# Shaping a minibinder's interface with SsgB

The surface this minibinder covers on SsgB, a sporulation-specific cell division protein from Streptomycetaceae, combines a leucine-rich helix near the C-terminus, a strand with accessible backbone, and the loops around them. It offers both hydrophobic side chains to bury and polar groups to pair with.

Target sequence: MLDMELLLPSGEPVTLPTLLSYRSHDPLAVRIVFHTDGDGQVLWAFARDLLAQGLRRPSGQGDVQVWPGAVGAVGHEEVLNLALSSREGTAWLRAPLHGVAEWLERTYRLVPAGRETDGHDLDAELSRLLPGTA

Starting binder, 93 residues: GRVSLSGLSPEAEPYVMLLFYRLLKRVVREEAGDGIDVNDFFFAFNPFVKETLEDIIYLVSIFLREAGLSEEVVERISRRVYNDMKIIIKAYQ

Predicted starting complex, target first:
């Protein structure tokens, strides 16, 4: 569990408790869970490698963009920015960069980059389920 | 009909996504060679939260067009992946 800042349209930050989650049996994705008003939860899942790249340089795609940055002049603590887009708009979140980086490094110790599928024989399963053709 | 992903159990859904990843990589390599990195699809388009197979395949087609593939090749890849994933999803429901 870590705190992120949600930046409101006014520019006012709101602290938002969040859970970062990684599961070795879902090795391509990381999950972020936010608690919303009225006991709602919002789940975002996106590529682990997108998060990893976003720690070092702006990395953008459709509904998830991630880039490193500094907190405003007062904090000077490095932050990780996330822009999460839906049909209803874009949410801008800031997270402690080094805390996310340490968490992400633990996920790579659990399942190394490039080894995400090593625990499965996916080609065998595809062959079993799909008809072959000559 | 549409092919819903909502029928997959929380345990099955991640495995089906791994099969999709491997299938897409294989089909793209067979139809278009080694010049396209399927990981770029997952970066550019977030397929992990889409509700139907048709939504995912639409995103695949956009990705492949942006990679420079002809419409004929895009249609062929999209059709192959759609048909195979339909079988896979049904098997895990």
């Amino acid at each position: 569990m870590l705190d992120m800042e949600l930046l409101l349209p006014s520019g006012e930050p709101v602290t938002l408790p969040t859970l970062l989650s990684y599961r070795s049996h879902d090795p391509l994705a990381v999950r972020i869970v936010f608690h919303t008003d009225g006991d709602g939860q919002v789940l975002w899942a996106f590529a682990r490698d997108l998060l990893a790249q976003g720690l070092r340089r702006p990395s953008g795609q459709g509904d998830v963009q991630v880039w490193p940055g500094a907190v405003g002049a007062v904090g000077h603590e490095e932050v990780l920015n996330l822009a999460l887009s839906s049909r209803e708009g874009t949410a801008w979140l800031r997270a402690p960069l080094h805390g996310v980086a340490e968490w992400l490094e633990r996920t790579y110790r659990l399942v190394p980059a490039g080894r995400e599928t090593d625990g499965h024989d996916l080609d065998a399963e595809l062959s079993r389920l799909l008809p072959g053709t000559a | 009909g549409r092919v819903s992903l909502s029928g997959l159990s929380p345990e099955a859904e991640p495995y089906v996504m791994l099969l999709f990843y491997r299938l897409l990589k294989r089909v793209v390599r067979e139809e278009a060679g080694d010049g396209i990195d399927v990981n770029d699809f997952f970066f550019a388009f977030n397929p992990f939260v889409k509700e139907t197979l048709e939504d995912i395949i639409y995103l695949v087609s956009i990705f492949l067009r942006e990679a420079g593939l002809s419409e004929e090749v895009v249609e062929r890849i999209s059709r192959r992946v759609y048909n195979d994933m339909k079988i896979i999803i049904k098997a895990y429901q």

Binder helix 1 lies along the target's L122, E125 and L126 and reaches the target loop from H25 to L28. Helix 2 and the loop after it cover the target from A45 to L50, while helix 4 meets target L129 and L130.

All structures and binding changes here are computational predictions, not measurements. Each variant is built on and compared with the baseline, the best design so far. Residues belong to the binder unless identified as the target's.

## R22->A + D40->E

Combining R22->A in helix 1 with D40->E in helix 2 is predicted to strengthen binding greatly. Alanine gives up arginine's salt bridge to target D123 and its contact with target L126, but stays against target L122. Position 40 has no consistent partner in either form.

Elsewhere, R26 gains a hydrogen bond to the backbone of target D123, and A44 and F45 engage target Q61. Removing a bulky arginine may let the binder settle more favorably, though neither substitution is tested alone. Both enter the baseline.

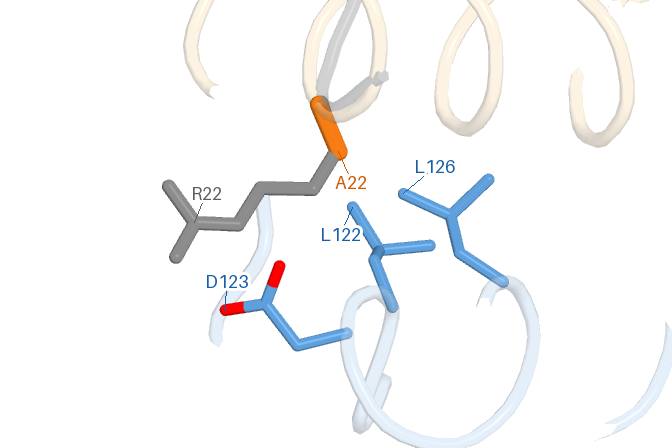
R22->A, with the old side chain in gray, the new one in orange, and target L122, D123 and L126 in blue. Only one of the repeated predictions is pictured each time, with dashes for its possible hydrogen bonds; the description keeps to bonds found in a majority of the models.

## A44->K

With A44->K in helix 2, the design ranks about the same, and the baseline keeps alanine. Both residues rest against target Q61 and form a backbone-to-backbone hydrogen bond with it. That bond needs no particular side chain, which probably explains the tolerance.

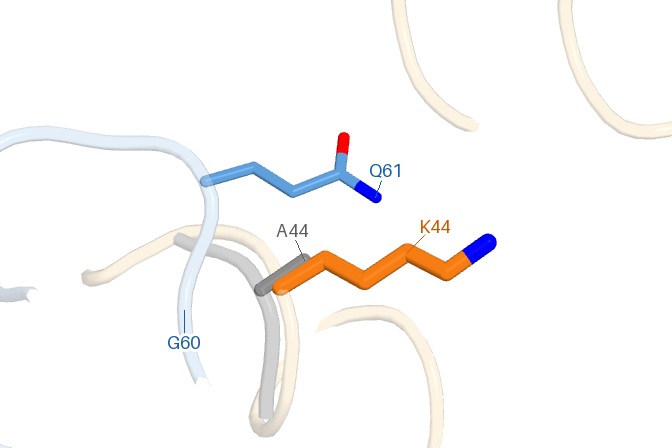
A44->K beside target G60 and Q61.

## I88->L

Computed binding holds steady after I88->L in helix 4. In the baseline, isoleucine touches target L130. Leucine also reaches target L126 and L129, and A91 and Y92 now meet target L129. The wider hydrophobic contact brings no evident advantage, so I88 stays.

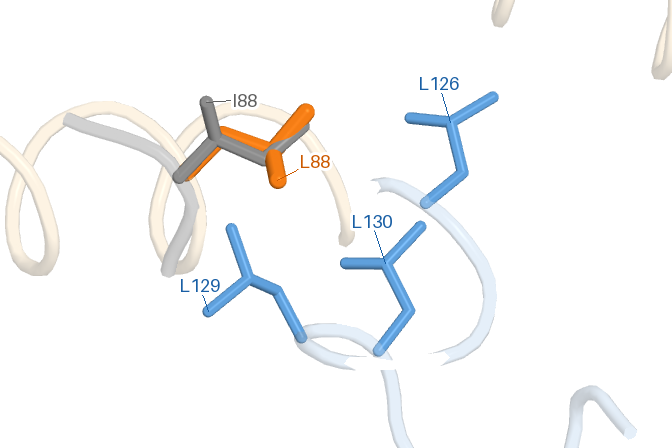
I88->L with target L126, L129 and L130.

## N46->M + I87->Y

The variant carrying N46->M in the loop and I87->Y in helix 4 ranks far worse and is dropped. In the baseline, N46 hydrogen-bonds to the target's A45 backbone and D63 while nestling against target F46 and V64. I87 leans on target L130.

The variant cannot be placed reliably on the target, so its contacts are unknown. Losing asparagine's polar amide is a plausible cause, but the larger tyrosine could also contribute.

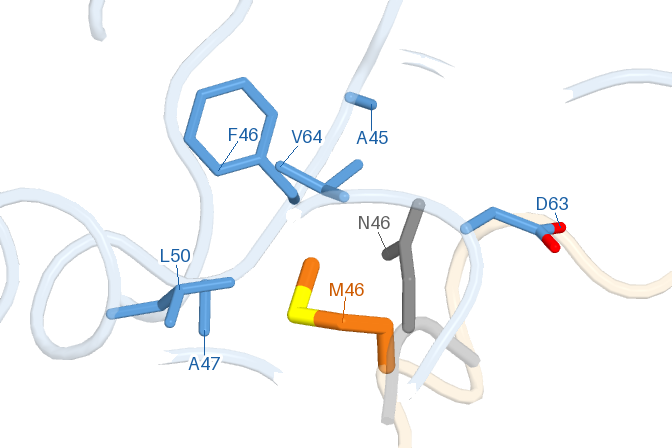
N46->M among target A45, F46, D63 and V64.

## P14->E

P14->E in helix 1 sends computed binding sharply down, and proline is retained. Proline sits against target H25 and D26. Glutamate forms salt bridges with target R23 and R31, but leaves target H25 and brings its negative charge close to target D26. The bond from N46 to target D63 also disappears. The new salt bridges apparently cannot offset the lost fit and charge repulsion.

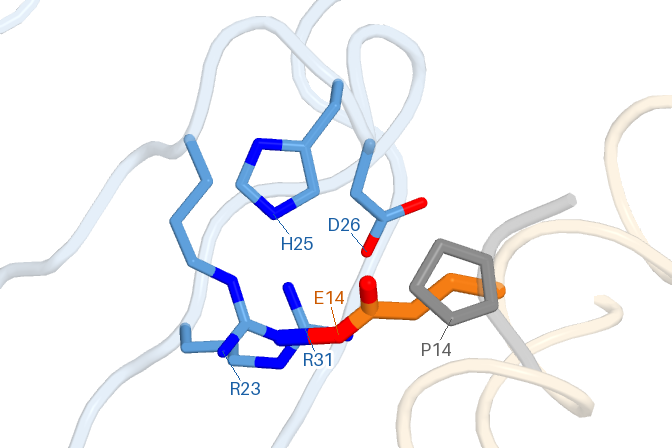
P14->E near target R23, H25, D26 and R31.

## P14->N

A neutral substitution at the same site, P14->N, is predicted to weaken binding greatly and is set aside. Asparagine keeps contact with target D26 but misses target H25. F45 also leaves target Q61, and N46 loses its bond to target D63. Since asparagine is uncharged, repulsion alone cannot explain this position's sensitivity.

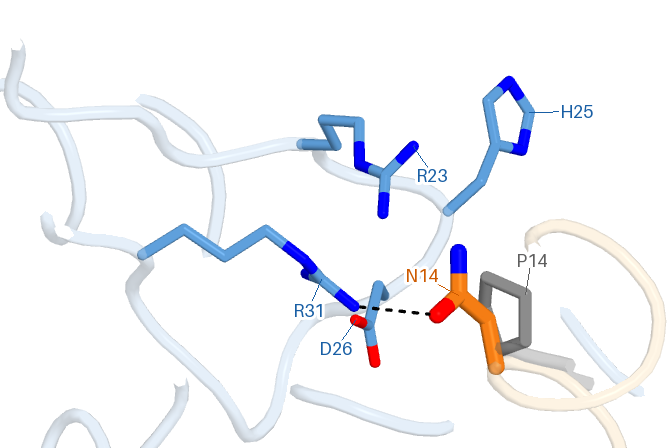
P14->N near target R23, H25, D26 and R31.

## N46->I

On its own, the loop substitution N46->I ranks far worse, with no dependable prediction of how the variant sits. Isoleucine's branched hydrocarbon side chain cannot reproduce the amide's hydrogen bonds to the target's A45 backbone and D63. The same is true of methionine, suggesting that this site needs a compact polar group. N46 remains.

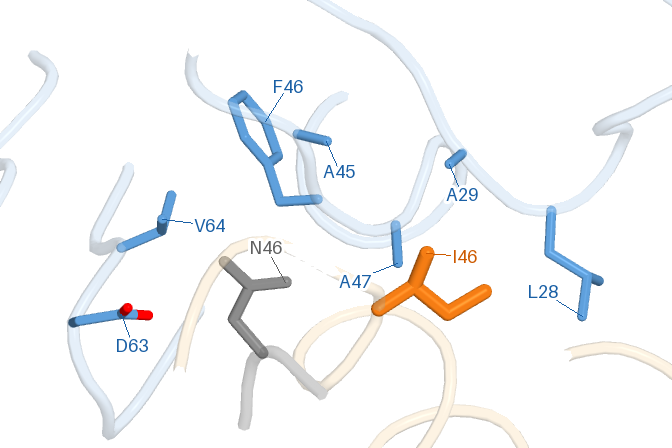
N46->I laid onto the earlier design's pose, with target A45, F46, D63 and V64.

## Y15->I

The modelled interface deteriorates with Y15->I in helix 1. Tyrosine spreads across target H120, L122 and E125, whereas isoleucine only grazes target H120. Hydrophobic character seems insufficient without the ring's reach and breadth, and the baseline keeps tyrosine.

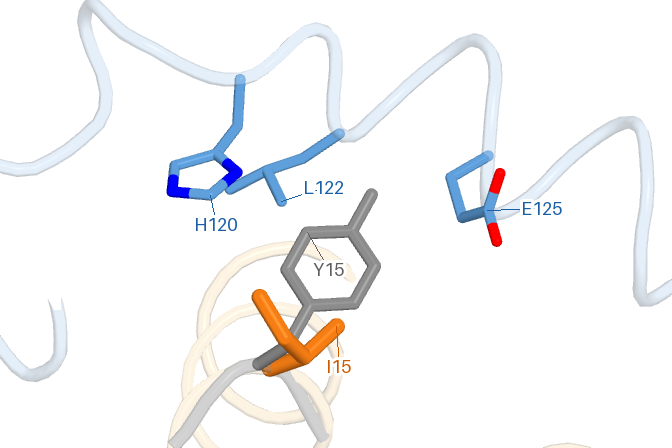
Y15->I facing target H120, L122 and E125.

## E66->R

Reversing a charge in helix 3 through E66->R leaves predicted binding about where it was. Glutamate scarcely reaches target Q61, while arginine hydrogen-bonds to it. A bond at the rim may gain little because water can satisfy the same groups. The substitution is not kept.

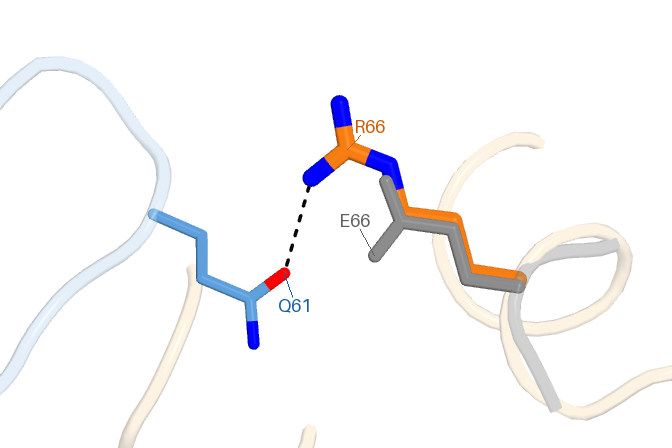
E66->R beside target Q61.

## I87->M

I87->M in helix 4 ranks level with the baseline, which stays unchanged. Methionine preserves isoleucine's contact with target L130 and extends to target P131. Either nonpolar side chain appears adequate for covering the leucine.

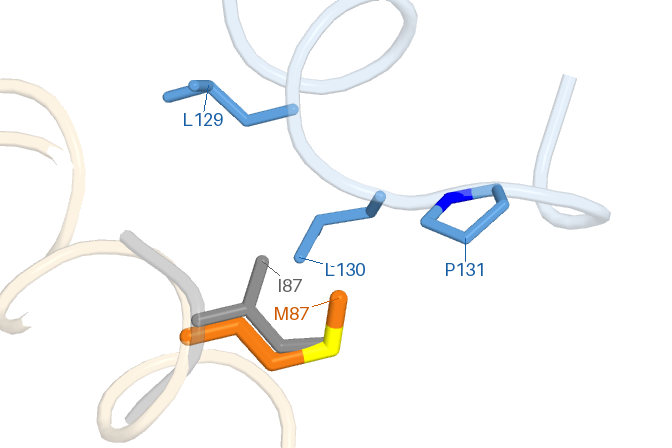
I87->M with target L129, L130 and P131.

## P14->R

The P14->R variant is predicted to bind about as tightly as the baseline and is not adopted. Arginine retains contact with target H25 and D26, adding a hydrogen bond to the histidine's backbone. F42 and N46 gain contacts around target A47, while Y15 and A44 lose some packing.

The bond from N46 to target D63 is lost here too, so its absence alone is unlikely to explain the glutamate and asparagine results. Contact with target H25 fits the pattern better: proline and arginine have it, and the other two do not.

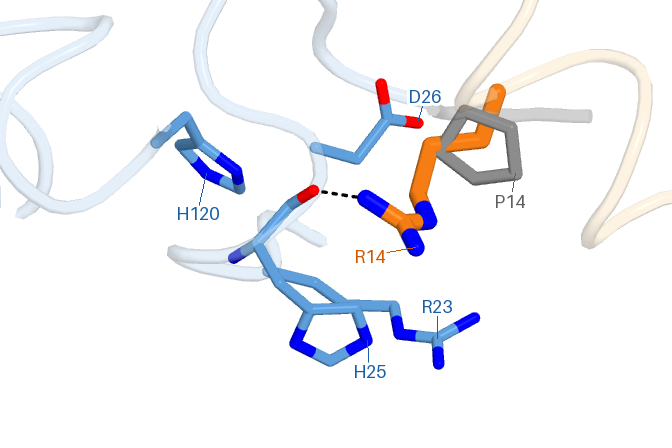
P14->R near target R23, H25, D26 and H120.

## A44->K + D84->E

Together, A44->K in helix 2 and D84->E in helix 4 make no appreciable difference to computed binding. Backbone bonding at position 44 extends from target Q61 to include target G62, but F45 loses its contact with that glutamine. Glutamate at 84 rests on target L130 as aspartate does. These small shifts may balance out, and neither substitution is carried forward.

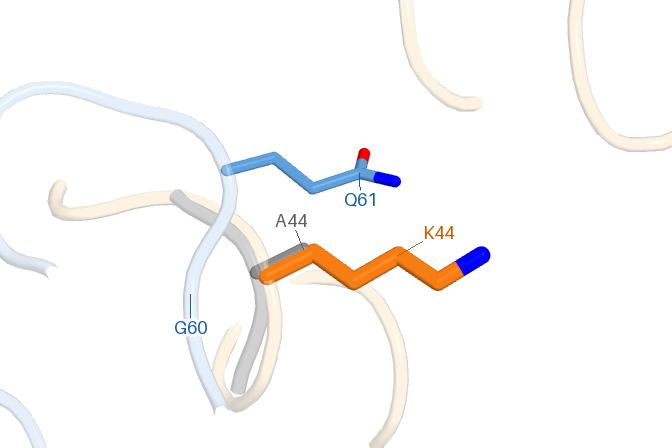
A44->K next to target G60 and Q61.

## V49->Q

The modelled interface improves with V49->Q in the loop after helix 2. Valine simply touches target A45, whereas glutamine lies against target W44 and hydrogen-bonds to the backbone of target A45. A longer side chain with an amide tip seems well suited to a strand offering both aromatic surface and backbone partners. Q49 joins the baseline.

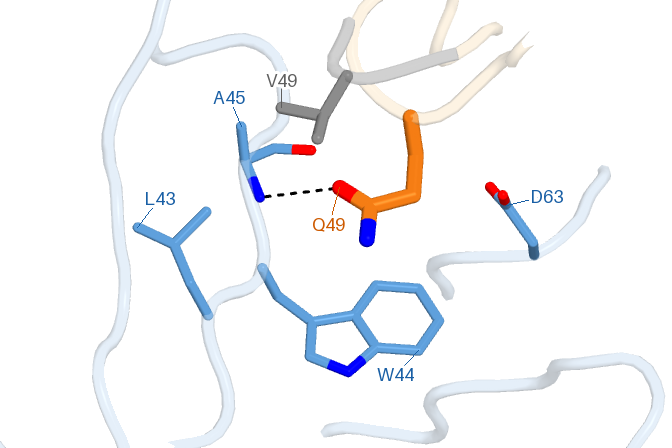
V49->Q alongside target L43, W44, A45 and D63.

## F45->R

After F45->R in helix 2, the ranking is essentially unchanged. Phenylalanine rests against target Q61, which arginine only brushes. The ring's contact therefore seems to contribute little, although F45 remains in the baseline.

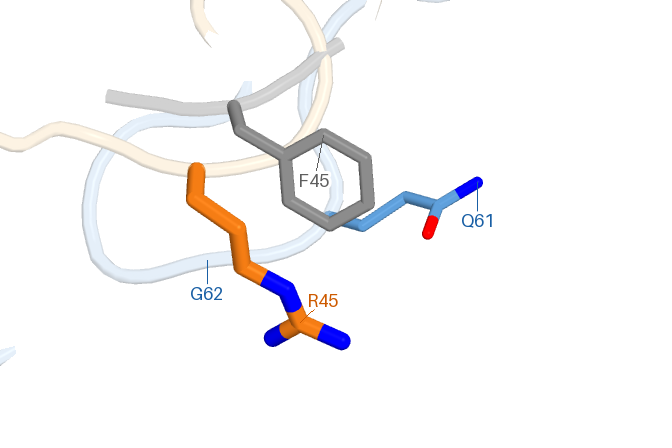
F45->R beside target Q61 and G62.

## A91->D

A91->D in helix 4 is predicted neither to strengthen nor to weaken binding noticeably. Aspartate makes fuller contact with target L129 than alanine's glancing touch. A carboxylate is a poor match for leucine, which may be why the added contact earns nothing. Alanine stays.

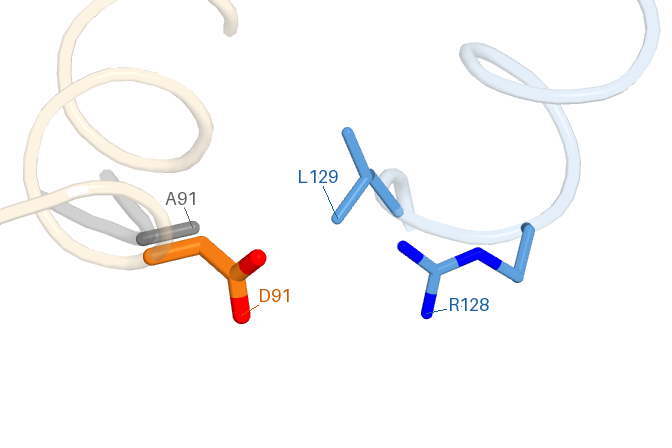
A91->D near target R128 and L129.

## F43->I

Computed binding goes up with F43->I in helix 2. In the baseline, phenylalanine contacts target D49 and Q53, and its backbone hydrogen-bonds to target S59. Isoleucine instead sits against target D49 and L50. N39 also gains a hydrogen bond to target D49, and Q49 meets target D63.

The smaller aliphatic side chain may fit better against the leucine and let its neighbors approach. I43 is carried forward.

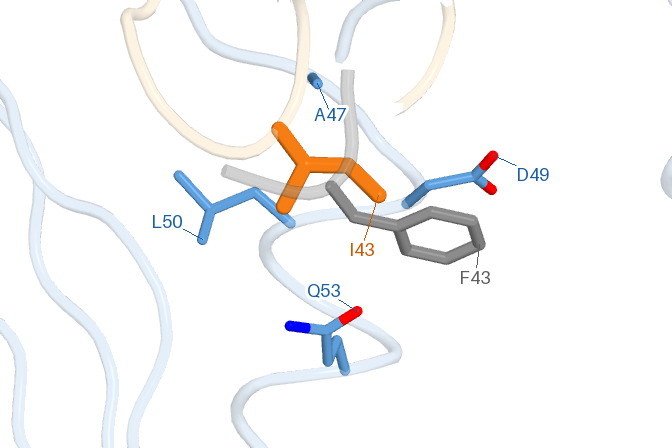
F43->I among target A47, D49, L50 and Q53.

## L19->V + D84->I

With L19->V in helix 1 and D84->I in helix 4, the binder is predicted to bind more weakly. Leucine spans target L122, E125 and L126, while the shorter valine only skims the leucines. Nearby, Y15, L18 and R26 lose packing against the same target helix, and R26 shifts to target S127 and L130.

Position 84 keeps target L130 and, along with I88, gains target L129. Loosening around helix 1 probably outweighs those gains, though the pair does not isolate either effect. Both substitutions are discarded.

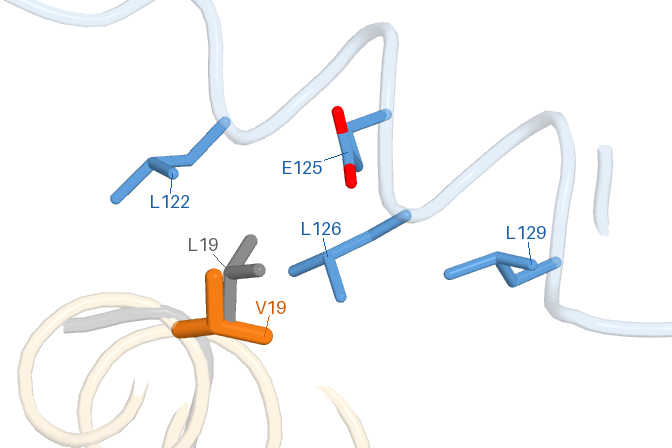
L19->V facing target L122, E125, L126 and L129.

## Q49->S

Shortening the loop side chain with Q49->S leaves the modelled interface about as good as before. Serine gives up glutamine's bonds to the backbone of target L43 and A45 and its contact with target W44, but hydrogen-bonds to target D63. That alternative may compensate for the losses. The baseline retains glutamine.

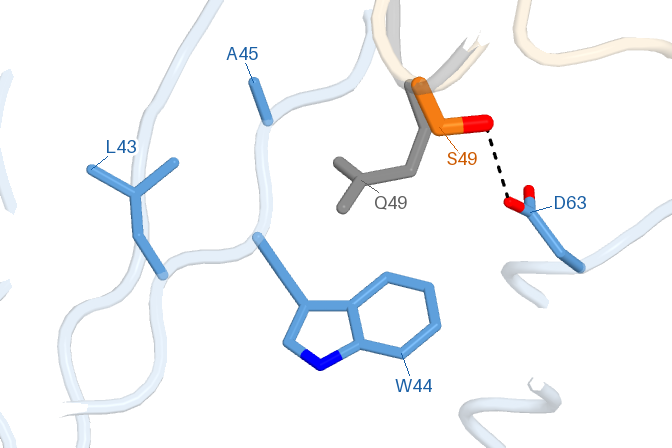
Q49->S alongside target L43, W44, A45 and D63.

## Q49->M

Q49->M ranks on a par with the baseline and does not replace it. Methionine trades glutamine's hydrogen bonds for packing along target L43, W44 and A45, while E51 gains a salt bridge to target R87. Glutamine, serine and methionine each find partners beyond target A45, so engaging this wider patch may matter more than any particular bond.

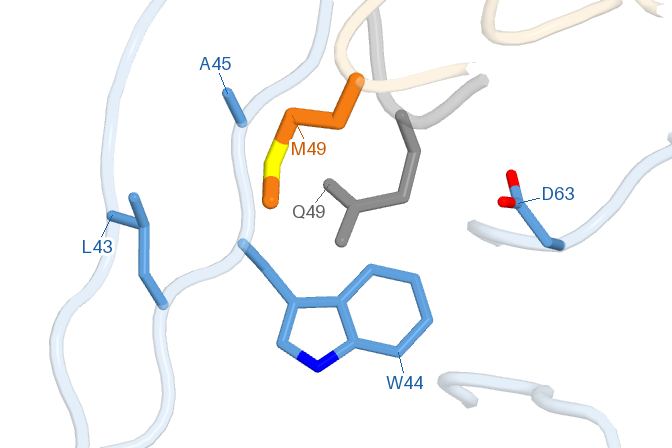
Q49->M with target L43, W44, A45 and D63.

## The resulting design

The best design overall carries R22->A + D40->E + F43->I + V49->Q. It ranks far better than the starting binder, and its interface is predicted with confidence.

Final sequence: GRVSLSGLSPEAEPYVMLLFYALLKRVVREEAGDGIDVNEFFIAFNPFQKETLEDIIYLVSIFLREAGLSEEVVERISRRVYNDMKIIIKAYQ

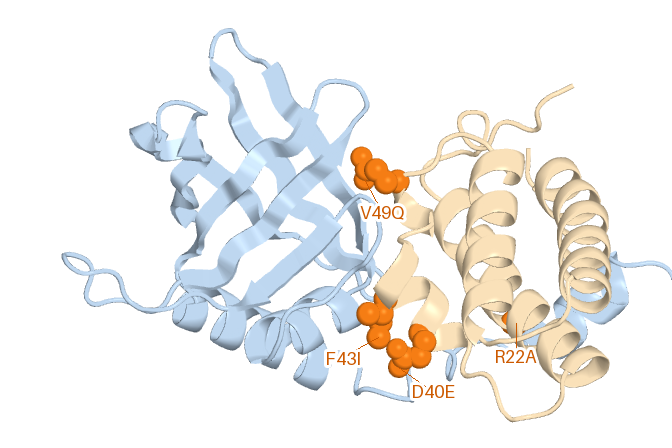
The whole final complex, with the target in pale blue, the binder in pale orange, and side chains that differ from the start as orange spheres.

## What SsgB wants from a binder

Along the target's leucine-rich helix, the predictions favor a broad hydrophobic face made of Y15, L18, L19 and L23. Shorter, branched side chains are best avoided at 15 and probably at 19. Alanine at 22 is favored in combination with E40, with R26 left to pair with target D123. Position 14 appears to need contact with target H25, which proline or arginine supplies; glutamate and asparagine are strongly disfavored.

At the target strand, the predictions favor keeping N46 and its hydrogen bonds, and argue strongly against a hydrophobic replacement. Nearby F48, though never varied, covers a nonpolar patch around target L28 and F46. Isoleucine is preferred to phenylalanine at 43, and glutamine to valine at 49, where serine and methionine serve about as well as glutamine.

The substitutions at 44, 45, 66, 88 and 91, like methionine at 87, leave computed binding about unchanged, even when they add contacts. The predictions instead favor a close fit along the target's helices and well-placed polar groups at its strand.